# Side-chain changes in a minibinder against a Ycf48/Hcf136-like protein

The target is a photosynthesis system II assembly factor Ycf48/Hcf136-like domain-containing protein from Bacteroidales.

Target sequence: MPKLITCGNELIRINPAGNKIEYSVTAGRSWSTRYVGSSCGTFIDLLEYGRELIALTSKGVYYSVTQGRTWSSRYISTSFGEFQSLADGGRELLLQTSKGLYYSVTAGRSWSRRS

Starting binder: SEKELEKFFFKVLKKLAKEYGEEYGKIAKALKILFKEFGMKKFFKDLQKVTKELIKRYGLSEDKINEFIQKVFNEMRENGSEEDKKLLKRILNQ

This is the structural model for those sequences.
Amino acid sequence: MPKLITCGNELIRINPAGNKIEYSVTAGRSWSTRYVGSSCGTFIDLLEYGRELIALTSKGVYYSVTQGRTWSSRYISTSFGEFQSLADGGRELLLQTSKGLYYSVTAGRSWSRRS
Amino acid sequence: SEKELEKFFFKVLKKLAKEYGEEYGKIAKALKILFKEFGMKKFFKDLQKVTKELIKRYGLSEDKINEFIQKVFNEMRENGSEEDKKLLKRILNQ
């Protein structure tokens, strides 16, 4: 299940119907489209990390410094098999894939196998 | 300051290269070269490009490059001054 993010007075989520980033200023009672995924691939998971939103997509790891309005690539790879989920481990990000569990102490800029 | 963080980064590369043997010594030397070419901000912000360039230029193992990078950043976080850690966090947008 992709994560629900709280960011200031907004909730932010992935809506897999239409591959969207959505936001709510009504505590989840209604949602508006913020971004429609296309060139970044299919959104899989989302979290807030430091001053950024970090997204896991079918292509890799993307980041936003505009609360999900624009996205830039951070780590693109086809060698991980299937991307599954992204987790905030505090001092590291954790990335579940079909080929194993990976970690990054560089906010997703480099990844090593944990197991 | 950036100059102090650079000095600390190179000190960490040297320390860890001594601890982990010849292949990591090669990785540390190559990282220093690319750091000087890219500059600090570009180097720390685009580590995937750094890794790809190390593989391309020197034939180094991607897995070992990535592992060494994690060790370097963990060392910097554990043993860096508060000023150096703050600057690193800012560069990484953390």

Every structure and outcome here comes from computer prediction, with nothing measured in a lab.

## E62→W

Q: Binder E62, in helix 5, only grazes target Y75. What does tryptophan do here?

A: The variant outperforms the start in silico and becomes the template. W62 rests against target F80 and Y102, and its broad ring probably suits this aromatic patch better than a carboxylate, although binder N66 and N93 lose hydrogen bonds.

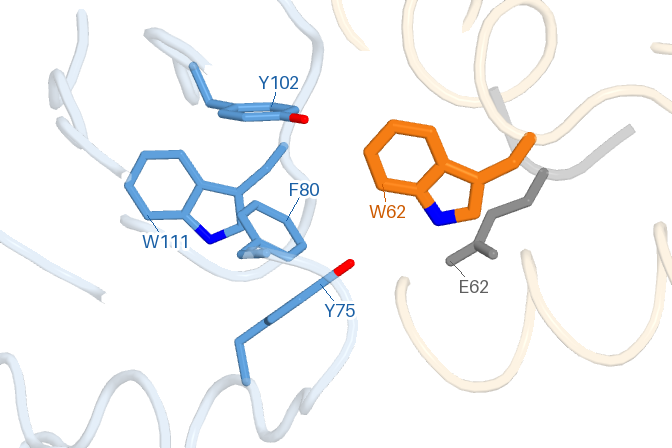
Binder E62→W with target Y75, F80, Y102 and W111, showing the old side chain in gray, the new in orange and the target in blue. Only one of the repeated predictions is pictured each time, with dashes for its possible hydrogen bonds; the description keeps to bonds found in a majority of the models.

## Q70→H and E78→D

Q: In helix 5, binder Q70 contacts target Y103, V105 and S112, hydrogen-bonding to S110 and the V105 backbone, while binder E78 skims target R91. How do histidine at 70 and aspartate at 78 fare?

A: The pair ranks higher and is carried forward. H70 reaches target S104 and W111 as well, and hydrogen-bonds to both the side chain and backbone of S110. D78 forms a salt bridge with target R91. Either change could account for the gain.

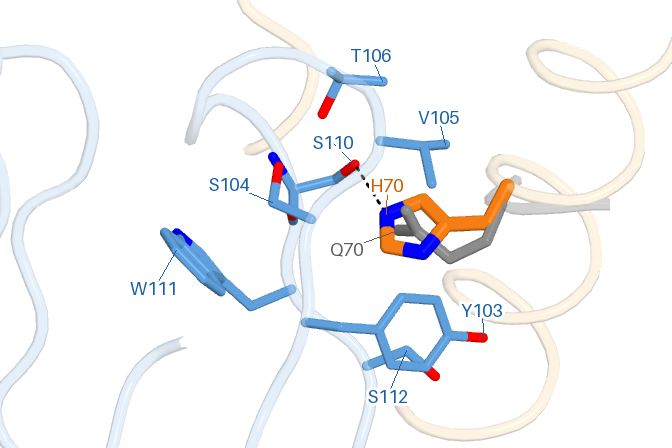
Binder Q70→H with target Y103, S104, V105, S110, W111 and S112.

## N74→K and R77→K

Q: Further along helix 5, binder N74 touches target V105, and binder R77 lies against the similarly charged target R91. What if both become lysine?

A: Binding is predicted to weaken greatly. K74 finds no lasting partner, while K77 trades target R91 for a hydrogen bond to the V105 backbone. Lost packing may be responsible, but the two effects cannot be separated.

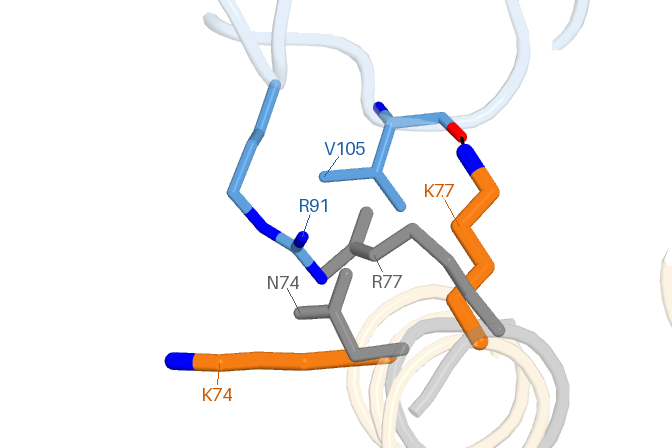
Binder N74→K and R77→K with target R91 and V105.

## H70→R

Q: Binder H70 nestles between target stretches Y103–V105 and S110–S112. How does arginine compare?

A: It ranks far lower. R70 keeps only the contact with target V105, suggesting that a long, charged side chain cannot reproduce the ring's snug fit and its hydrogen bonds to S110.

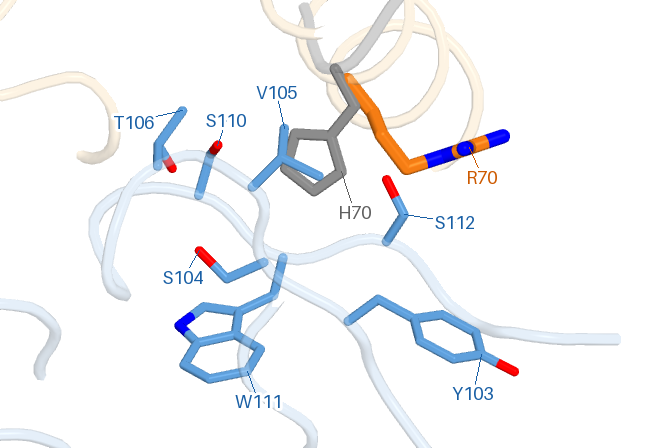
Binder H70→R with target Y103–T106 and S110–S112.

## F73→E

Q: Binder F73, in helix 5, leans on target T106. What follows from glutamate here?

A: The change is predicted to be strongly deleterious, and the binder can no longer be placed reliably. A charge probably sits poorly where a nonpolar ring covered the threonine.

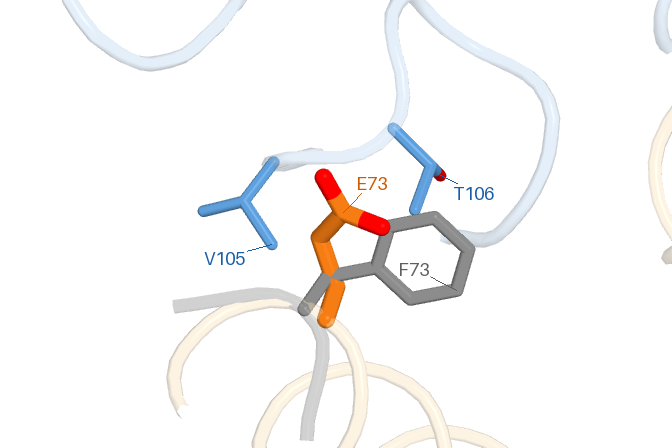
Binder F73→E with target V105 and T106.

## N66→W

Q: In the current template, binder N66 of helix 5 touches target W111 and S112 and hydrogen-bonds to the W111 backbone. What is the effect of tryptophan?

A: The variant underperforms badly in silico, with its docking uncertain. The bulky ring may crowd a spot suited to a small amide that can bond with exposed backbone.

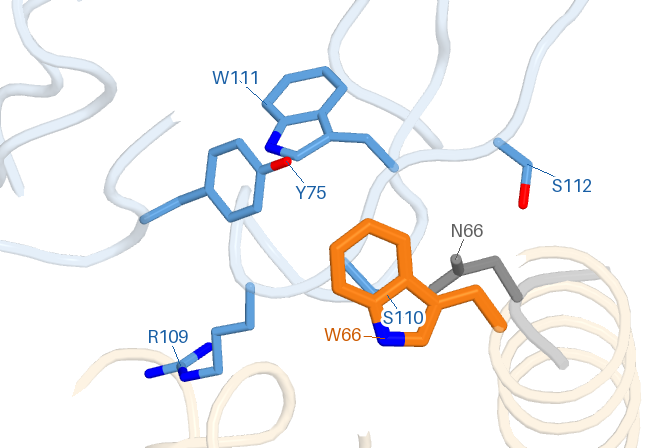
Binder N66→W with target R109, S110, W111 and S112.

## L47→F and L92→V

Q: Binder L47, in helix 4, contacts target T106, R109 and S110. Binder L92, in helix 6, lies against target R109 and bonds to it through its own backbone. What about phenylalanine at 47 with valine at 92?

A: Together they rank far lower and yield no dependable binding arrangement. Both remain hydrophobic, so shape around target R109 may matter, though neither change can be singled out.

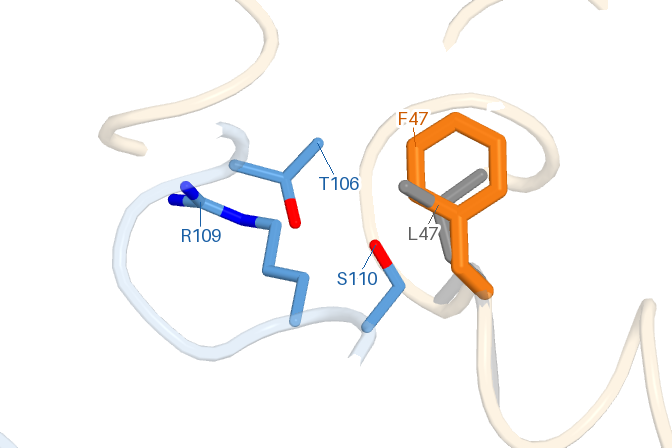
Binder L47→F, laid onto the template's pose, with target T106, R109 and S110.

## H70→K

Q: Binder H70 hydrogen-bonds to target S110 and touches Y103–V105, W111 and S112. What does lysine make of this site?

A: It is predicted to weaken binding sharply. K70 hydrogen-bonds to target Y103 and still touches V105, but loses S104 and S110–S112, and binder N74 leaves V105. As with arginine, a flexible positive chain seems a poor substitute for the compact ring.

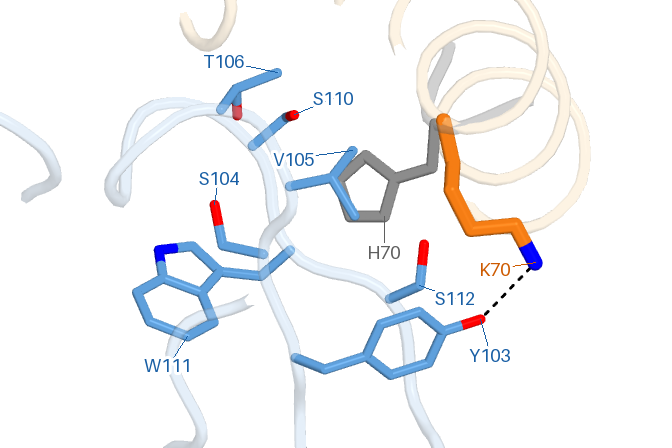
Binder H70→K with target Y103–T106 and S110–S112.

## W62→I

Q: Binder W62 now sits against target F80, Y102 and W111. How does isoleucine perform?

A: Far below the template in silico. I62 holds no consistent target contact, and binder L47 loses target S110. Being hydrophobic is apparently insufficient without the reach of tryptophan's ring.

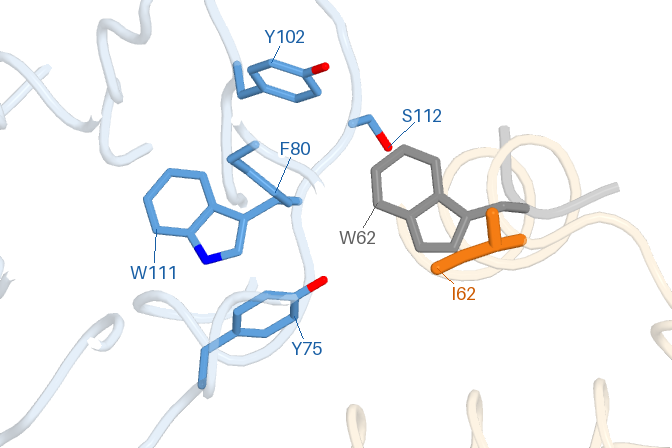
Binder W62→I with target F80, Y102 and W111.

## D78→F

Q: Binder D78 makes a salt bridge with target R91. What happens with phenylalanine?

A: The change is predicted to be neutral and is not kept. F78 lies against target R91, binder R77 no longer holds its charge near that arginine, and binder N93 regains target E52. These shifts may offset the lost salt bridge.

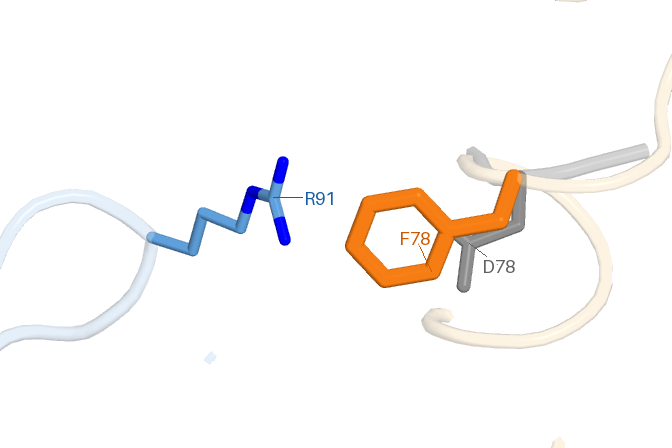
Binder D78→F with target R91.

## L47→A

Q: Binder L47 spans target T106, R109 and S110. What does alanine do in its place?

A: The variant ranks lower. A47 retains only target R109, probably because a methyl group is too short to fill the space leucine occupied.

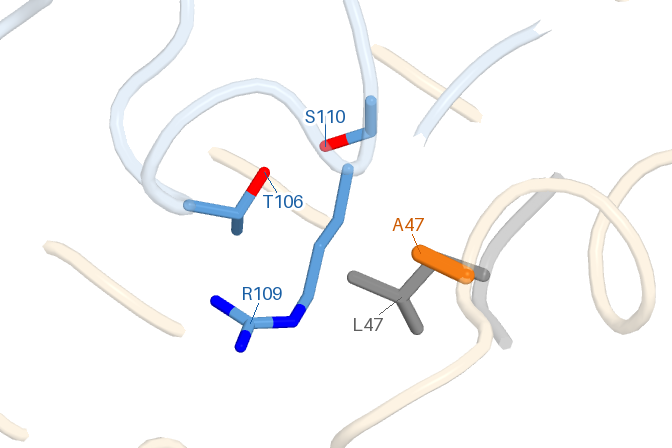
Binder L47→A with target T106, R109 and S110.

## Q48→W and W62→H

Q: Binder Q48, in helix 4, touches target Y75 and hydrogen-bonds to the I76 backbone, while binder W62 meets target F80, Y102 and W111. How do tryptophan at 48 and histidine at 62 compare?

A: The combination is predicted to be severely deleterious, leaving the binder's placement in doubt. It removes a hydrogen-bonding amide and shrinks the ring facing the aromatic patch, and either could be the cause.

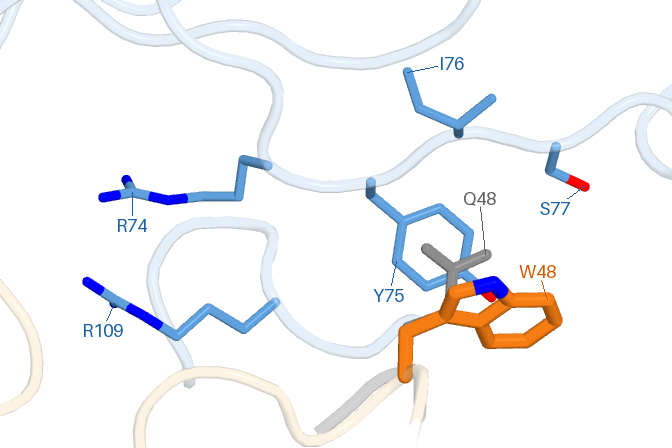
Binder Q48→W, laid onto the template's pose, with target R74, Y75, I76, S77 and R109.

## K45→E

Q: Binder K45, in helix 3, only brushes target R109 in the template. What comes of reversing its charge?

A: Binding is predicted to strengthen greatly, and this variant becomes the template. E45 also makes only marginal contact, but binder N93 recovers its backbone hydrogen bond with target R51 and its contacts with E52. Direct contacts at 45 do not explain the gain; a negative charge may simply suit the surroundings of target R109 better.

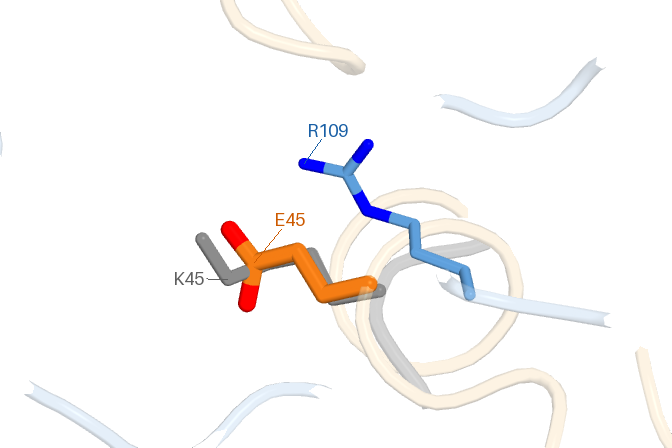
Binder K45→E with target R109.

## L92→V

Q: Binder L92 presses against target R109 and offers it a backbone hydrogen bond. What does valine do on its own?

A: It underperforms the template in silico. V92 keeps both interactions, but neighbouring binder N93 loses its backbone bond to target R51. The shorter, branched side chain may shift the binder's tail.

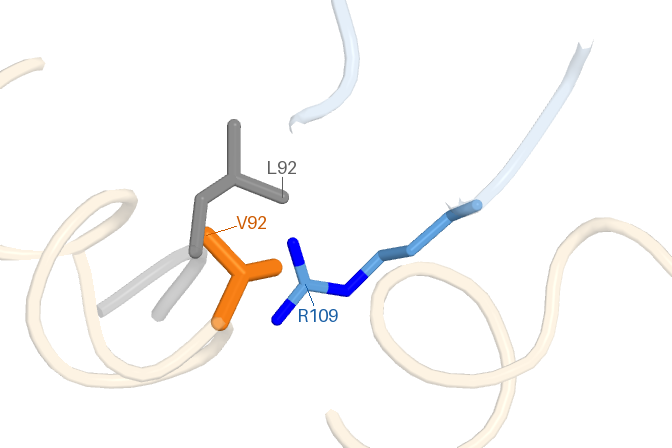
Binder L92→V with target R109.

## N93→E

Q: Binder N93, in the terminal loop, pairs backbones with target R51 and both touches and hydrogen-bonds to E52. How does glutamate fare?

A: It ranks much lower. E93 is only loosely in touch with target G50, R51, E52 and R109. Repulsion from target E52 is a likely reason, along with the loss of asparagine's hydrogen-bond donor.

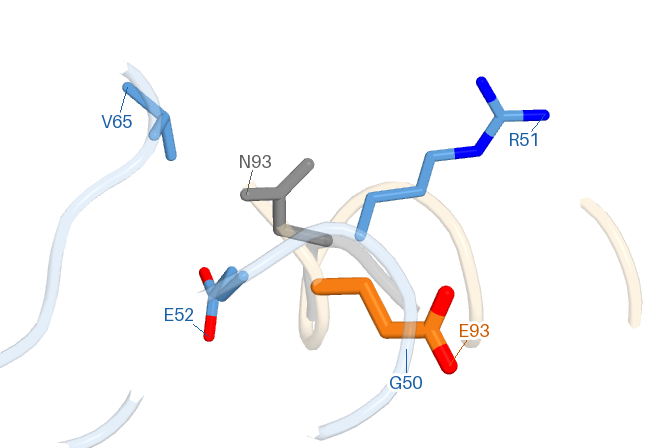
Binder N93→E with target G50, R51, E52 and V65.

## E67→L and F73→R

Q: In helix 5, binder E67 hydrogen-bonds through its backbone to target S112, and binder F73 covers target T106. What results from leucine at 67 and arginine at 73?

A: The pair is predicted to be highly deleterious, and no trustworthy complex emerges. The earlier glutamate result suggests that position 73 needs its nonpolar ring, but L67 may contribute too.

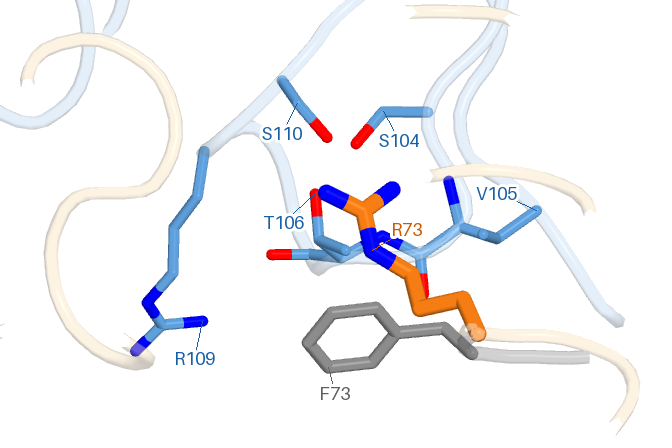
Binder F73→R, laid onto the template's pose, with target S104, V105, T106, R109 and S110.

## The final design

The best design carries K45→E, E62→W, Q70→H and E78→D. It ranks far higher than the start, and its interface is predicted with confidence.

Final binder: SEKELEKFFFKVLKKLAKEYGEEYGKIAKALKILFKEFGMKKFFEDLQKVTKELIKRYGLSWDKINEFIHKVFNEMRDNGSEEDKKLLKRILNQ

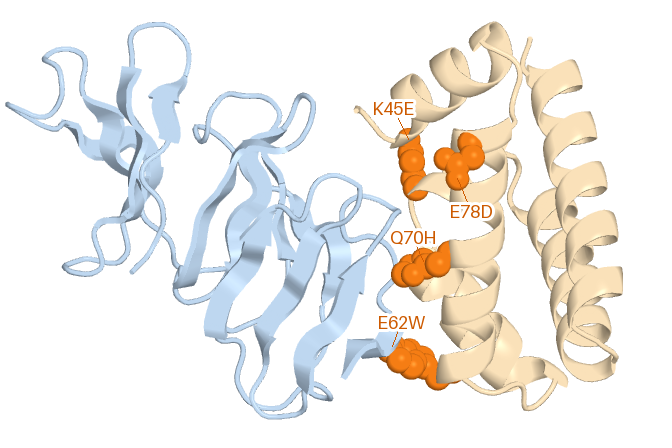
The final complex, with the target in pale blue, the binder in pale orange and side chains that differ from the start as orange spheres.

## What this target wants

The predictions favor an interface centred on binder helix 5. Position 62 suits a large aromatic against target F80, Y102 and W111. Position 70 suits histidine, fitting between target Y103–V105 and S110–S112 and hydrogen-bonding to the serines. A small amide at 66 and phenylalanine at 73 are worth keeping, whereas 78 accepts either an acid or an aromatic beside target R91.

Around target R109, the predictions favor leucines at binder 47 and 92 and glutamate over lysine at 45. Asparagine at binder 93 appears to secure the tail to target R51 and E52. Binder Q48, E67, N74 and R77 were changed only in pairs, so their individual needs remain open.

The changes to avoid, by these predictions, are smaller side chains at binder 47, 62 or 92, a bulky ring at 66, long positive chains at 70, charge at 73 and an acid at 93.